Designing a minibinder against a Streptomyces cyclic nucleotide-binding domain

The binder covers one face of a Streptomyces cyclic nucleotide-binding domain-containing protein: a long helical stretch where leucines alternate with arginines, together with neighboring strands and loops that carry aromatic and other nonpolar side chains. Nothing here has been made or assayed, and all structures and binding effects are predictions.

Target sequence: MSHAREVNFPEGARIFDEGARAESFWIVRSGTMTLEVPMPSRRPTPIESLGPGELVGWSWLFPPYVWQLSAEAMTPVRAYEFDATTVRVLMDADPAFGSAIGHWVGRVLALRLQQTRTRLIDLYAPHAIAG

Starting binder sequence: SEDEEELVAEVKKLIEETNLPEKIRKVLERILEKFENGKISFFLFSFYLLRALDVLEPFVKDIENGGEDLTEEEKEEKIEILNEIEDEVEAQ

The two are predicted to dock like this:
């Protein structure tokens, strides 16, 4: 059996909600998804956009395997859908596969840290504030 | 590895070069310390960093928008999430 199946999400589709069990995860093929922080009495707040090749969600990797954020399709999205339990078993059984996931996560994080640092420095730069 | 060294360096740069909210800074320092002391794998290091950054992003957007995006209640909710991350990291 294939480890992934192809799925389509129309624009505006909810892929998962905070608090739900993380039994699947996705890699975007085309389109854009957004990760959002749920709010008690108002619209979810977007915090990250995910495009082609990007992994949608991380909560499936660690107990208790419950989504910490929600995800919505900002455009029509085509994605590969994976069964989380199957992939966790494969990561344990195949160190090369596990390492590849780890390196991918590491590269995504390094980019996010660089971008966040630049944003924070720009916010507090004396010339930017004065101008 | 080069990827691990780069990630560690980027975490240190963020902590050293920016004015992070105090709780976020403490959590990042603890995650970094646990990884550098061999208490958590690179995989867990990456996971805890992802969670912390997901919490940080709303604060950064709030600052970018002049402090008008987050209510005090919402800030408290984010702090509670950071407390949970810290507790999990300490348990490692």
């Amino acid at each position: 059996m294939s480890h992934a199946r192809e799925v389509n999400f129309p624009e505006g589709a909810r892929i998962f909600d905070e608090g739900a069990r993380a039994e699947s995860f996705w890699i975007v093929r085309s389109g854009t998804m957004t990760l959002e922080v749920p709010m008690p009495s108002r619209r979810p707040t977007p915090i990250e956009s995910l495009g082609p090749g990007e992994l949608v969600g991380w909560s499936w990797l660690f107990p208790p395997y419950v989504w910490q954020l929600s995800a919505e399709a900002m455009t029509p999205v085509r994605a590969y859908e994976f069964d989380a339990t199957t992939v966790r078993v494969l990561m344990d059984a195949d160190p090369a596969f596990g390492s590849a996931i780890g390196h991918w996560v590491g590269r995504v994080l390094a980019l996010r840290l660089q971008q966040t640092r630049t944003r924070l420095i720009d916010l507090y730069a004396p010339h930017a504030i004065a101008g | 590895s080069e990827d691990e060294e780069e990630l560690v360096a980027e975490v240190k740069k963020l902590i050293e070069e920016t004015n992070l909210p105090e709780k976020i800074r403490k959590v990042l320092e603890r995650i970094l310390e646990k990884f550098e002391n061999g208490k958590i794998s690179f995989f867990l290091f990456s996971f805890y960093l992802l969670r912390a950054l997901d919490v940080l992003e709303p604060f950064v957007k709030d600052i970018e928008n002049g402090g008008e995006d987050l209510t005090e209640e919402e800030k408290e909710e984010k702090i509670e999430i950071l407390n949970e991350i810290e507790d999990e990291v300490e348990a490692q």

Each variant is built on the current lead, initially the starting binder. Changed residues always belong to the binder, and the partners they contact belong to the target.

Variant 1 is E17S/F47R. Glu17 in helix 1 forms a salt bridge with target Arg117, and Phe47 in helix 3 rests against target Phe62. The variant ranks far lower and is dropped. It has no reliably modelled binding position, so the cause is uncertain, but losing both a charge pair and an aromatic contact is plausibly costly.

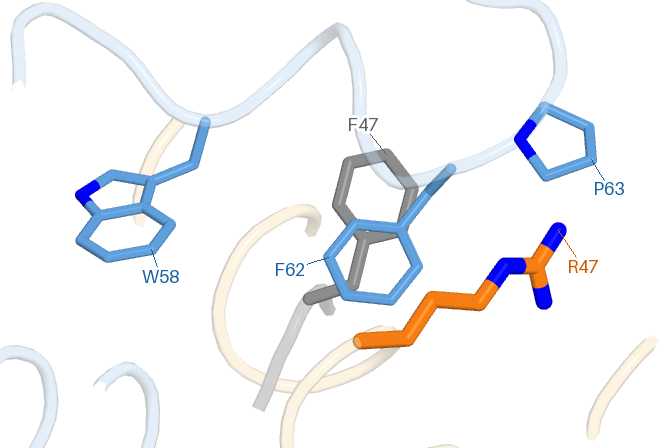
F47R near target Trp58, Phe62 and Pro63, with the old side chain gray, the new one orange and target residues blue. In every panel, a dashed line is a polar contact in that particular model; the text goes by what most predictions agree on, which may be fewer bonds.

Variant 2, E57R, reverses a helix 3 charge that lies against target Ile47 and pairs with Arg119. Predicted binding is about the same, and the lead stays. Arg57 keeps Ile47 and pairs with target Glu48, but sits near Arg112, which loses its salt bridge to binder Asp54. These effects may cancel.

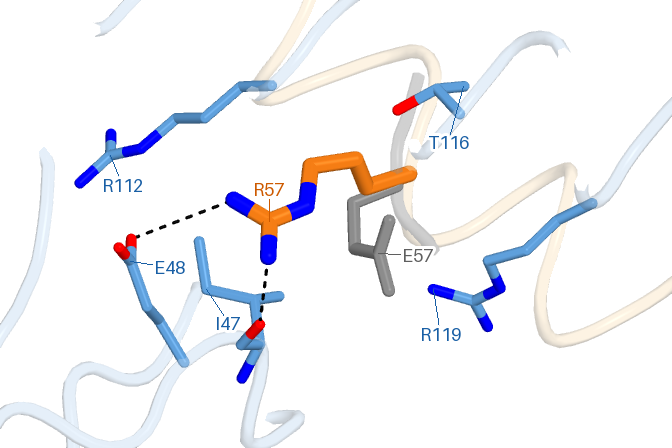
E57R with target Ile47, Glu48, Arg112, Thr116 and Arg119.

Variant 3 is L7I/E10R/E17K, all in helix 1. Leu7 touches target Leu109 and Ala110, Glu10 hydrogen-bonds to Gln114, and both glutamates pair with Arg117. It ranks about level and is set aside. Ile7 keeps its partners, Arg10 bonds to Gln114 and the Ala110 backbone, and Lys17 brings positive charge near Arg117. The salt bridges to Arg117 appear dispensable in this combination.

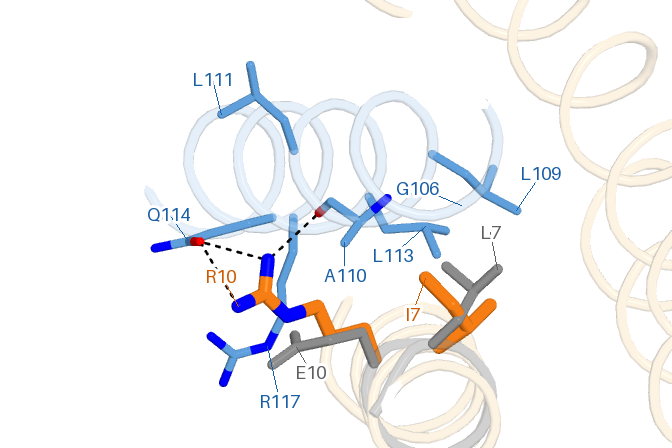
E10R and L7I along the target helix from Gly106 to Arg117.

Variant 4, K61I, replaces a helix 3 lysine that hydrogen-bonds to the backbone of target Pro46. The change is computed to be favorable, making this the current lead. Ile61 nestles against target Val37, Met39 and Thr45. A branched hydrocarbon probably covers this largely nonpolar patch better than a flexible, charged lysine.

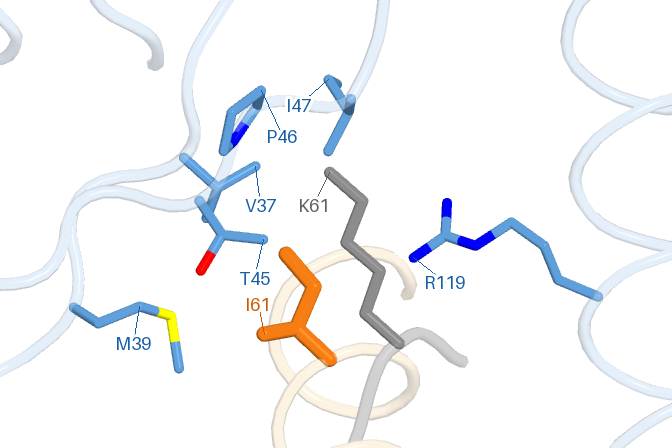
K61I among target Val37, Met39, Thr45 and Pro46.

Variant 5, D69Y, alters a loop aspartate that touches target Met39. The ranking hardly moves, and the change is not kept. Tyr69 lies against target Arg42 and Thr45 and hydrogen-bonds with both, but binder Ile61 loses Val37 and Met39, perhaps offsetting the gain.

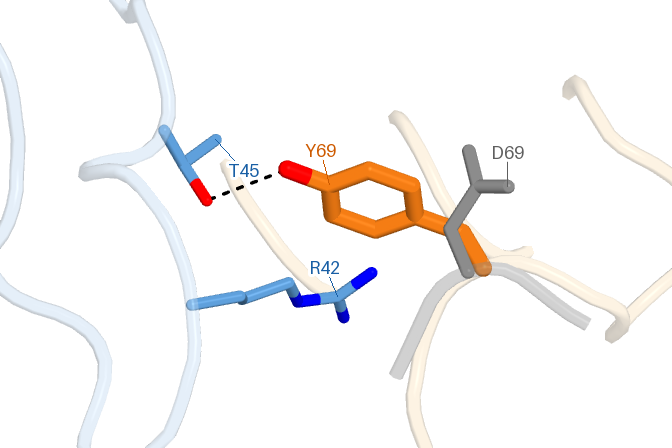
D69Y by target Arg42 and Thr45, with the old binder overlaid on the new pose.

Variant 6 is E17Q/L49A/N65L. Glu17 pairs with target Arg117, while in helix 3 Leu49 grazes Leu109 and Asn65 has no consistent partner. The prediction is essentially a tie, so the lead stands. Gln17 hydrogen-bonds to Arg117, Ala49 remains marginal, and Leu65 reaches target Arg42. A neutral hydrogen bond may be enough at position 17.

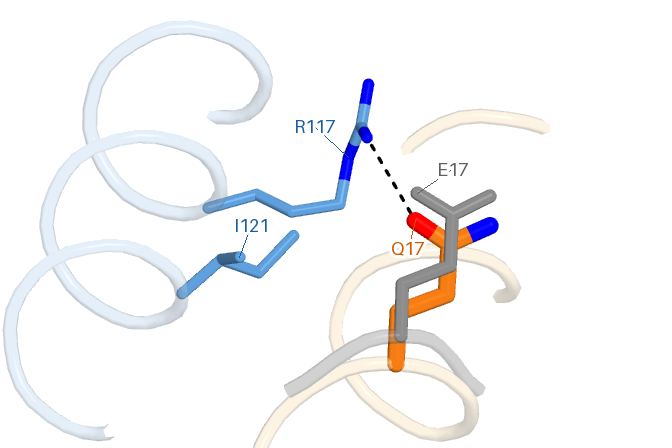
E17Q beside target Arg117 and Ile121.

Variant 7 is S1N/K13V/F42I. The terminal Ser1 brushes target His103, Lys13 in helix 1 lies along Arg117, and Phe42 in helix 3 covers His103 and Gly106. Predicted binding is much weaker, and the variant is discarded. Val13 still touches Arg117, but Asn1 and Ile42 make no lasting contact, and binder Glu17 loses its salt bridge. Removing the ring at 42 may contribute, though it is not isolated.

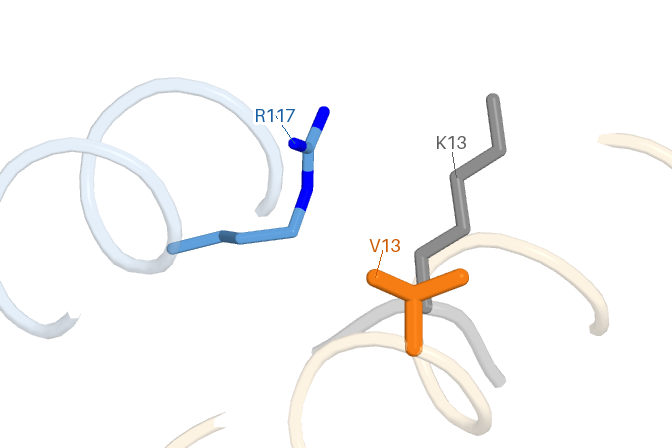
K13V next to target Arg117.

Variant 8, K13H/F47H/I61V, changes the residues facing target Arg117, Phe62 and the Val37 patch, respectively. It comes out about even and is not adopted. Each replacement keeps its predecessor's partners, suggesting that another ring can serve at 47 and a smaller branched side chain at 61.

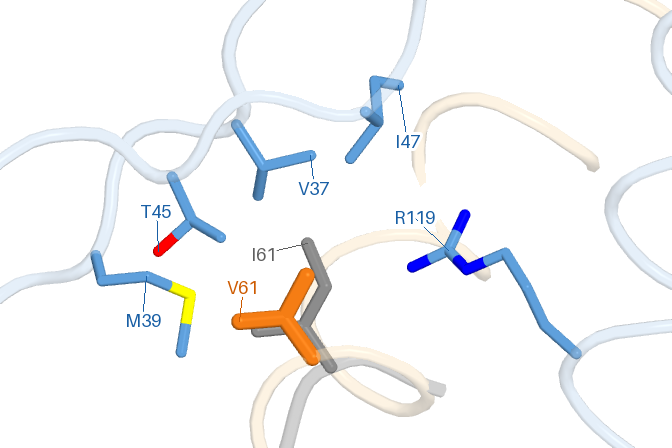
I61V with target Val37, Met39 and Thr45.

Variant 9, F47Y, adds a hydroxyl to the ring that meets target Phe62. The computed effect is neutral, and the lead is unchanged. Tyr47 holds the same contact, so the ring probably matters more than the hydroxyl.

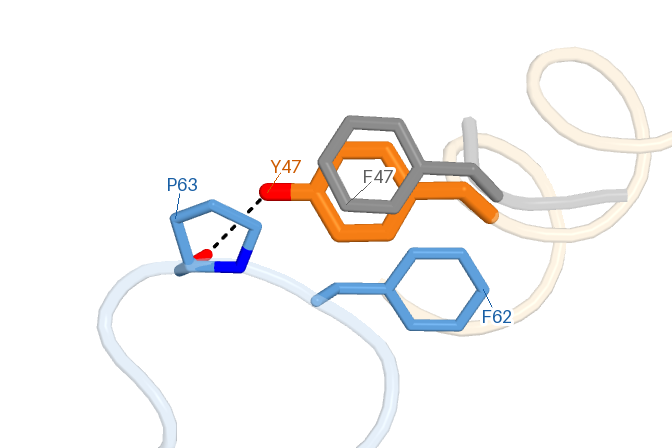
F47Y beside target Phe62 and Pro63.

Variant 10 is K13Y/N65K. Lys13 touches the like-charged target Arg117, and Asn65 has no regular contact. The pair comes out far behind in the prediction and is dropped. Tyr13 stays against Arg117 and Lys65 finds no partner, while binder Asp3, Leu14 and Glu17 lose packing along the target helix. The bulky ring may unsettle helix 1, but either change could be responsible.

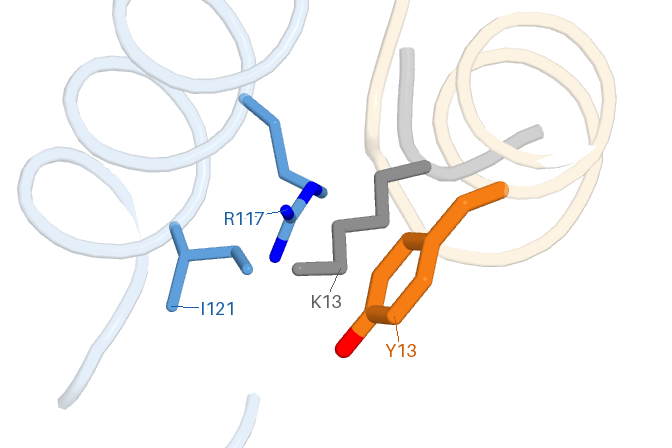
K13Y near target Arg117 and Ile121.

Variant 11 is L7E/F42L/I61E. Leu7 meets target Leu109 and Ala110, Phe42 meets His103 and Gly106, and Ile61 covers the Val37 patch. It is computed to be strongly unfavorable and is rejected. Glu7 sits against Gly106 and Leu109, Leu42 disengages, and Glu61 retains only Thr45, with a hydrogen bond. Binder Asp3 also loses its salt bridge to Arg107. Placing carboxylates by nonpolar surfaces is a likely part of the cost.

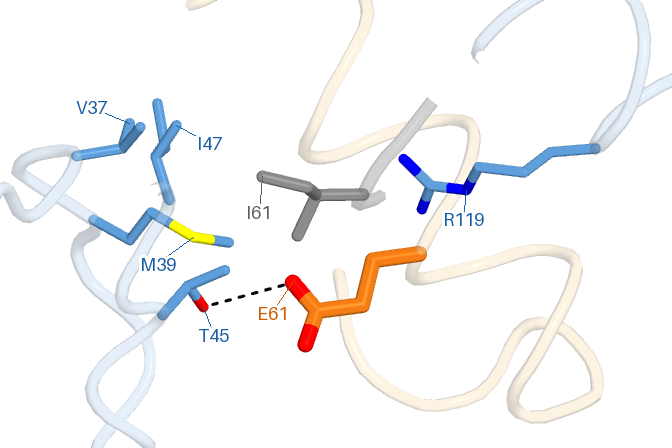
I61E among target Val37, Met39 and Thr45.

Variant 12 is S46L/K78L. Ser46 in helix 3 only skims target Val105, Gly106 and Leu109, and Lys78 in helix 4 has no stable partner. Predicted binding is stronger, and both changes enter the current lead. Leu46 fits among target Phe62, Gly102, Val105 and Leu109, while Leu78 reaches Met39. Both plausibly bury more nonpolar surface, though their shares cannot be separated.

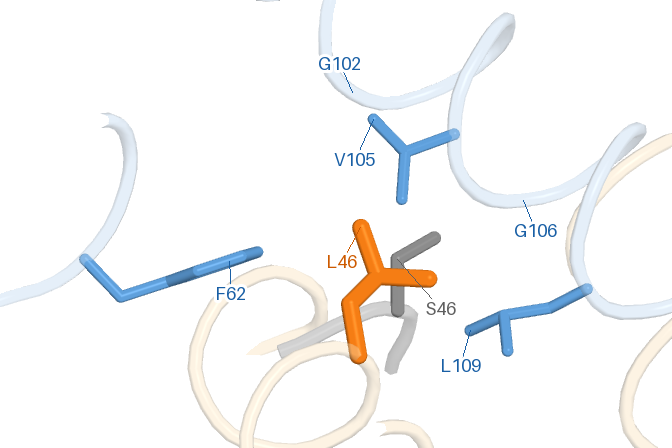
S46L with target Phe62, Gly102, Val105, Gly106 and Leu109.

Variant 13 is L7F/D69T. Leu7 contacts target Leu109 and Ala110, and Asp69 now holds Arg42 through a salt bridge and a backbone hydrogen bond. The variant ranks lower and is not kept. Phe7 adds Gly106 and Leu113, but Thr69 lets go of the target and binder Asp3 loses its pairing with Arg107. The polar losses may outweigh the added packing.

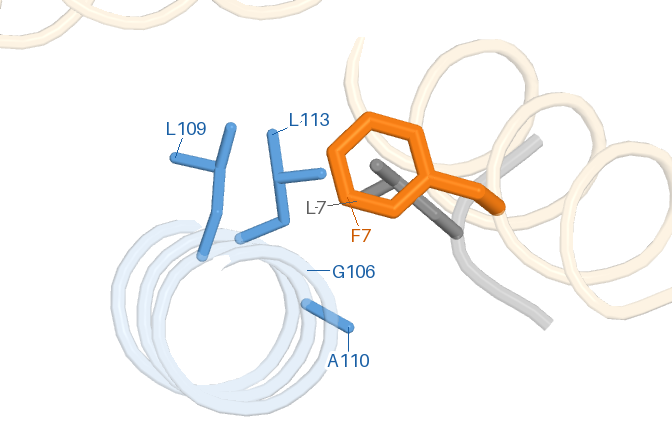
L7F against target Gly106, Leu109, Ala110 and Leu113.

Variant 14 is F47Y/L53A/E74D. Phe47 meets target Phe62, Leu53 in helix 3 touches Leu113 and bonds through its backbone to Arg112, and Glu74 in helix 4 touches Met39 and pairs with Arg42. It comes out ahead in the prediction and becomes the current lead. Tyr47 keeps Phe62, Ala53 makes only glancing contact, and Asp74 keeps Met39 while hydrogen-bonding to the side chain and backbone of target Ser41. F47Y alone is neutral in variant 9, so the shorter acid's fit to this loop or the reduced bulk at 53 is the likelier source.

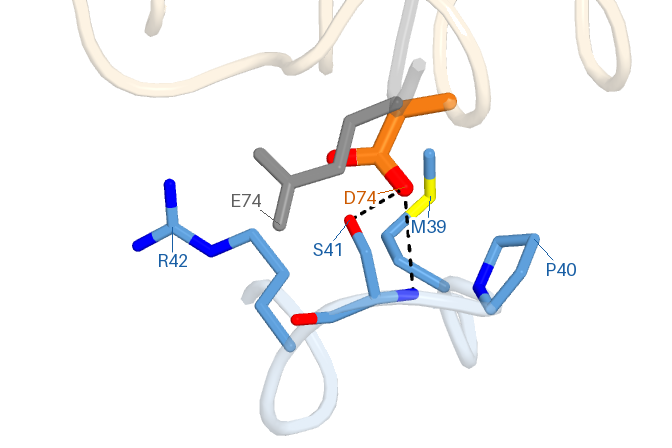
E74D at target Met39, Pro40, Ser41 and Arg42.

Variant 15, F42Y, modifies the ring resting on target His103. It ranks alongside the lead and is left out. Tyr42 only brushes Gly102, His103 and Gly106, so close packing here seems unnecessary, at least while a ring remains.

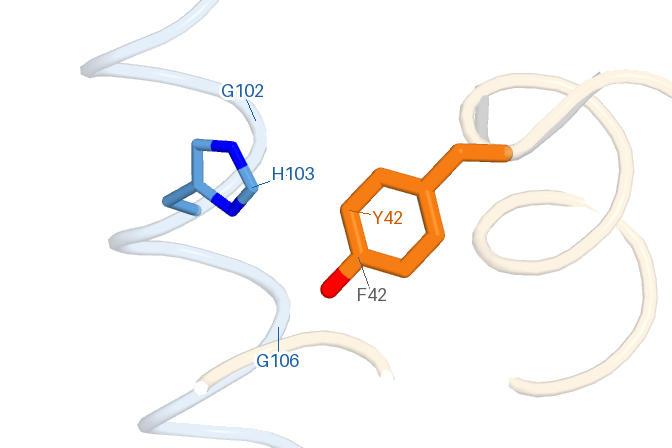
F42Y near target Gly102, His103 and Gly106.

Variant 16, F42Y/P58A, repeats that change by target His103 and replaces a helix 3 proline touching Ile47. Predicted binding is again similar, and the lead holds. Tyr42 stays in light contact, and Ala58 just grazes Thr45 and Ile47. Alanine's preference for helices may make up for the reduced packing.

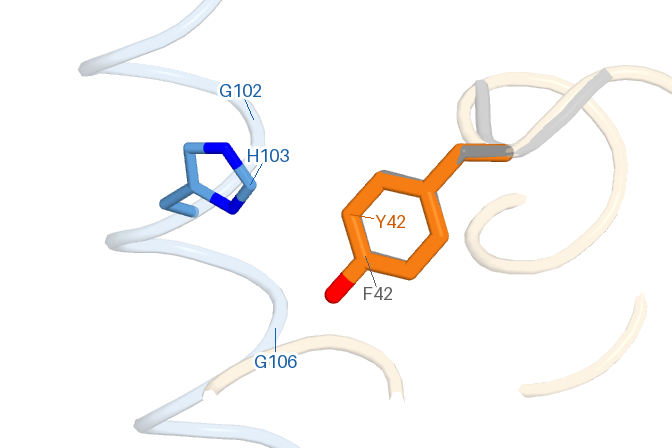
F42Y in variant 16, with target Gly102, His103 and Gly106.

Variant 17, L14F, enlarges a helix 1 residue lying against target Arg117. It is computed to be neutral and is not carried forward. Phe14 spreads across Leu113, Thr116, Arg117 and Leu120, while binder Leu56 loses Thr116. The ring may partly take over surface that is already covered.

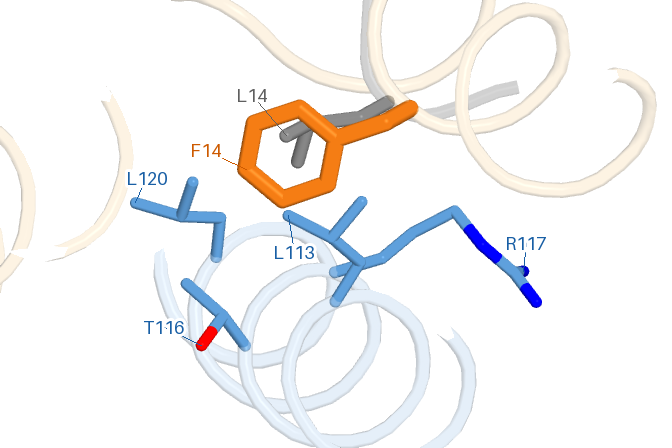
L14F with target Leu113, Thr116, Arg117 and Leu120.

Variant 18 is E10Y/F43L/L46Y. Glu10 pairs with target Arg117, Phe43 in helix 3 meets Phe62, and Leu46 sits on Gly102 and Val105. It ranks far lower and is discarded. The binder shifts: Leu43 keeps Phe62, but Tyr46 lands on Leu109, Ala110 and Leu113, Tyr10 reaches Arg117 and Ile121, and binder Asp3 leaves His103 and Arg107. Tyrosine may be too large for the space at 46, although the other changes could contribute.

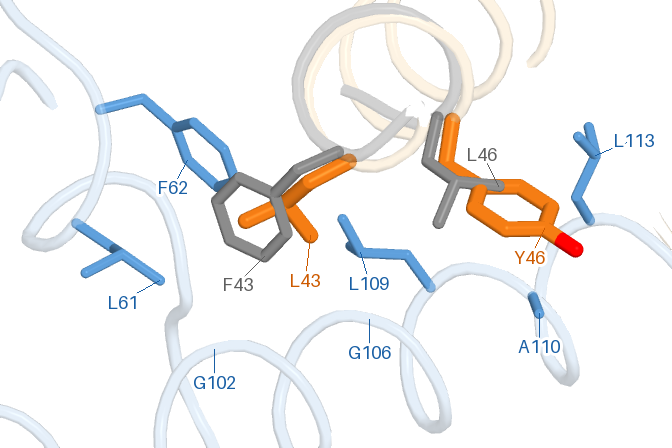
L46Y and F43L near target Phe62, Gly102, Leu109 and Leu113, with the old binder overlaid on the new pose.

Variant 19, I63M, swaps a helix 3 residue that touches target Leu123. The prediction shows little difference, and the lead is retained. Met63 makes the same contact, suggesting that either nonpolar shape suffices.

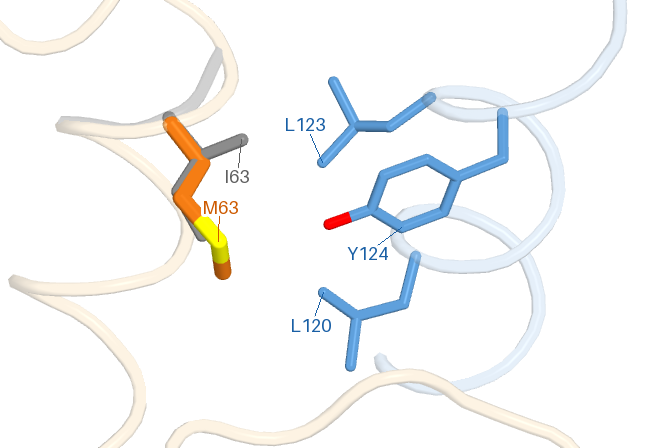
I63M beside target Leu120, Leu123 and Tyr124.

The best design overall is variant 14, which carries S46L/F47Y/L53A/K61I/E74D/K78L. It ranks far higher than the start, and its interface is modelled with confidence.

Final binder sequence: SEDEEELVAEVKKLIEETNLPEKIRKVLERILEKFENGKISFFLFLYYLLRAADVLEPFVIDIENGGEDLTEEDKEELIEILNEIEDEVEAQ

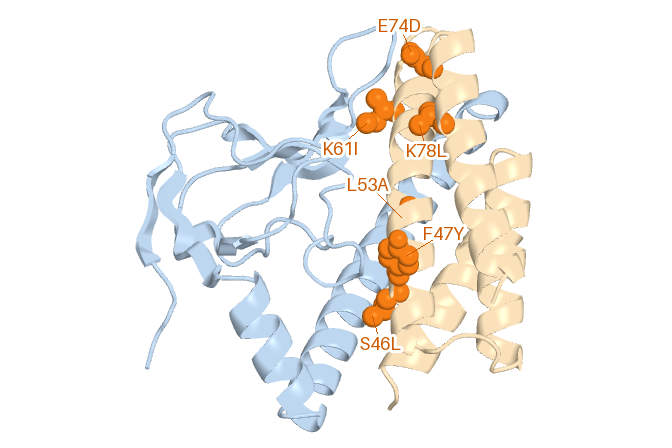
The final complex, with the target pale blue, the binder pale orange and side chains that differ from the start as orange spheres.

The predictions favor a nonpolar core along binder helix 3: leucine at 46 against target Gly102 and Val105, rings at 43 and 47 by Phe62, and isoleucine or valine at 61 near the Met39 region. Binder Leu7 and Leu50 cover target Leu109. In helix 4, the favored combinations place leucine at 78 against Met39 and aspartate at 74 by Ser41, the latter arriving with a small alanine at 53 in helix 3. Binder acids at 3, 10, 17, 54, 57 and 64 meet the target's arginines, though several of these pairs appear exchangeable.

The predictions disfavor combinations that put charge at binder positions 7, 47 or 61 in place of nonpolar side chains, remove the ring at 42, or introduce bulky aromatics at 7, 13 or 46. These warnings all come from grouped changes, several of which also break the pairing of binder Asp3 with target Arg107. Added packing appears most useful where it covers open nonpolar surface while leaving the binder seated along the target helix.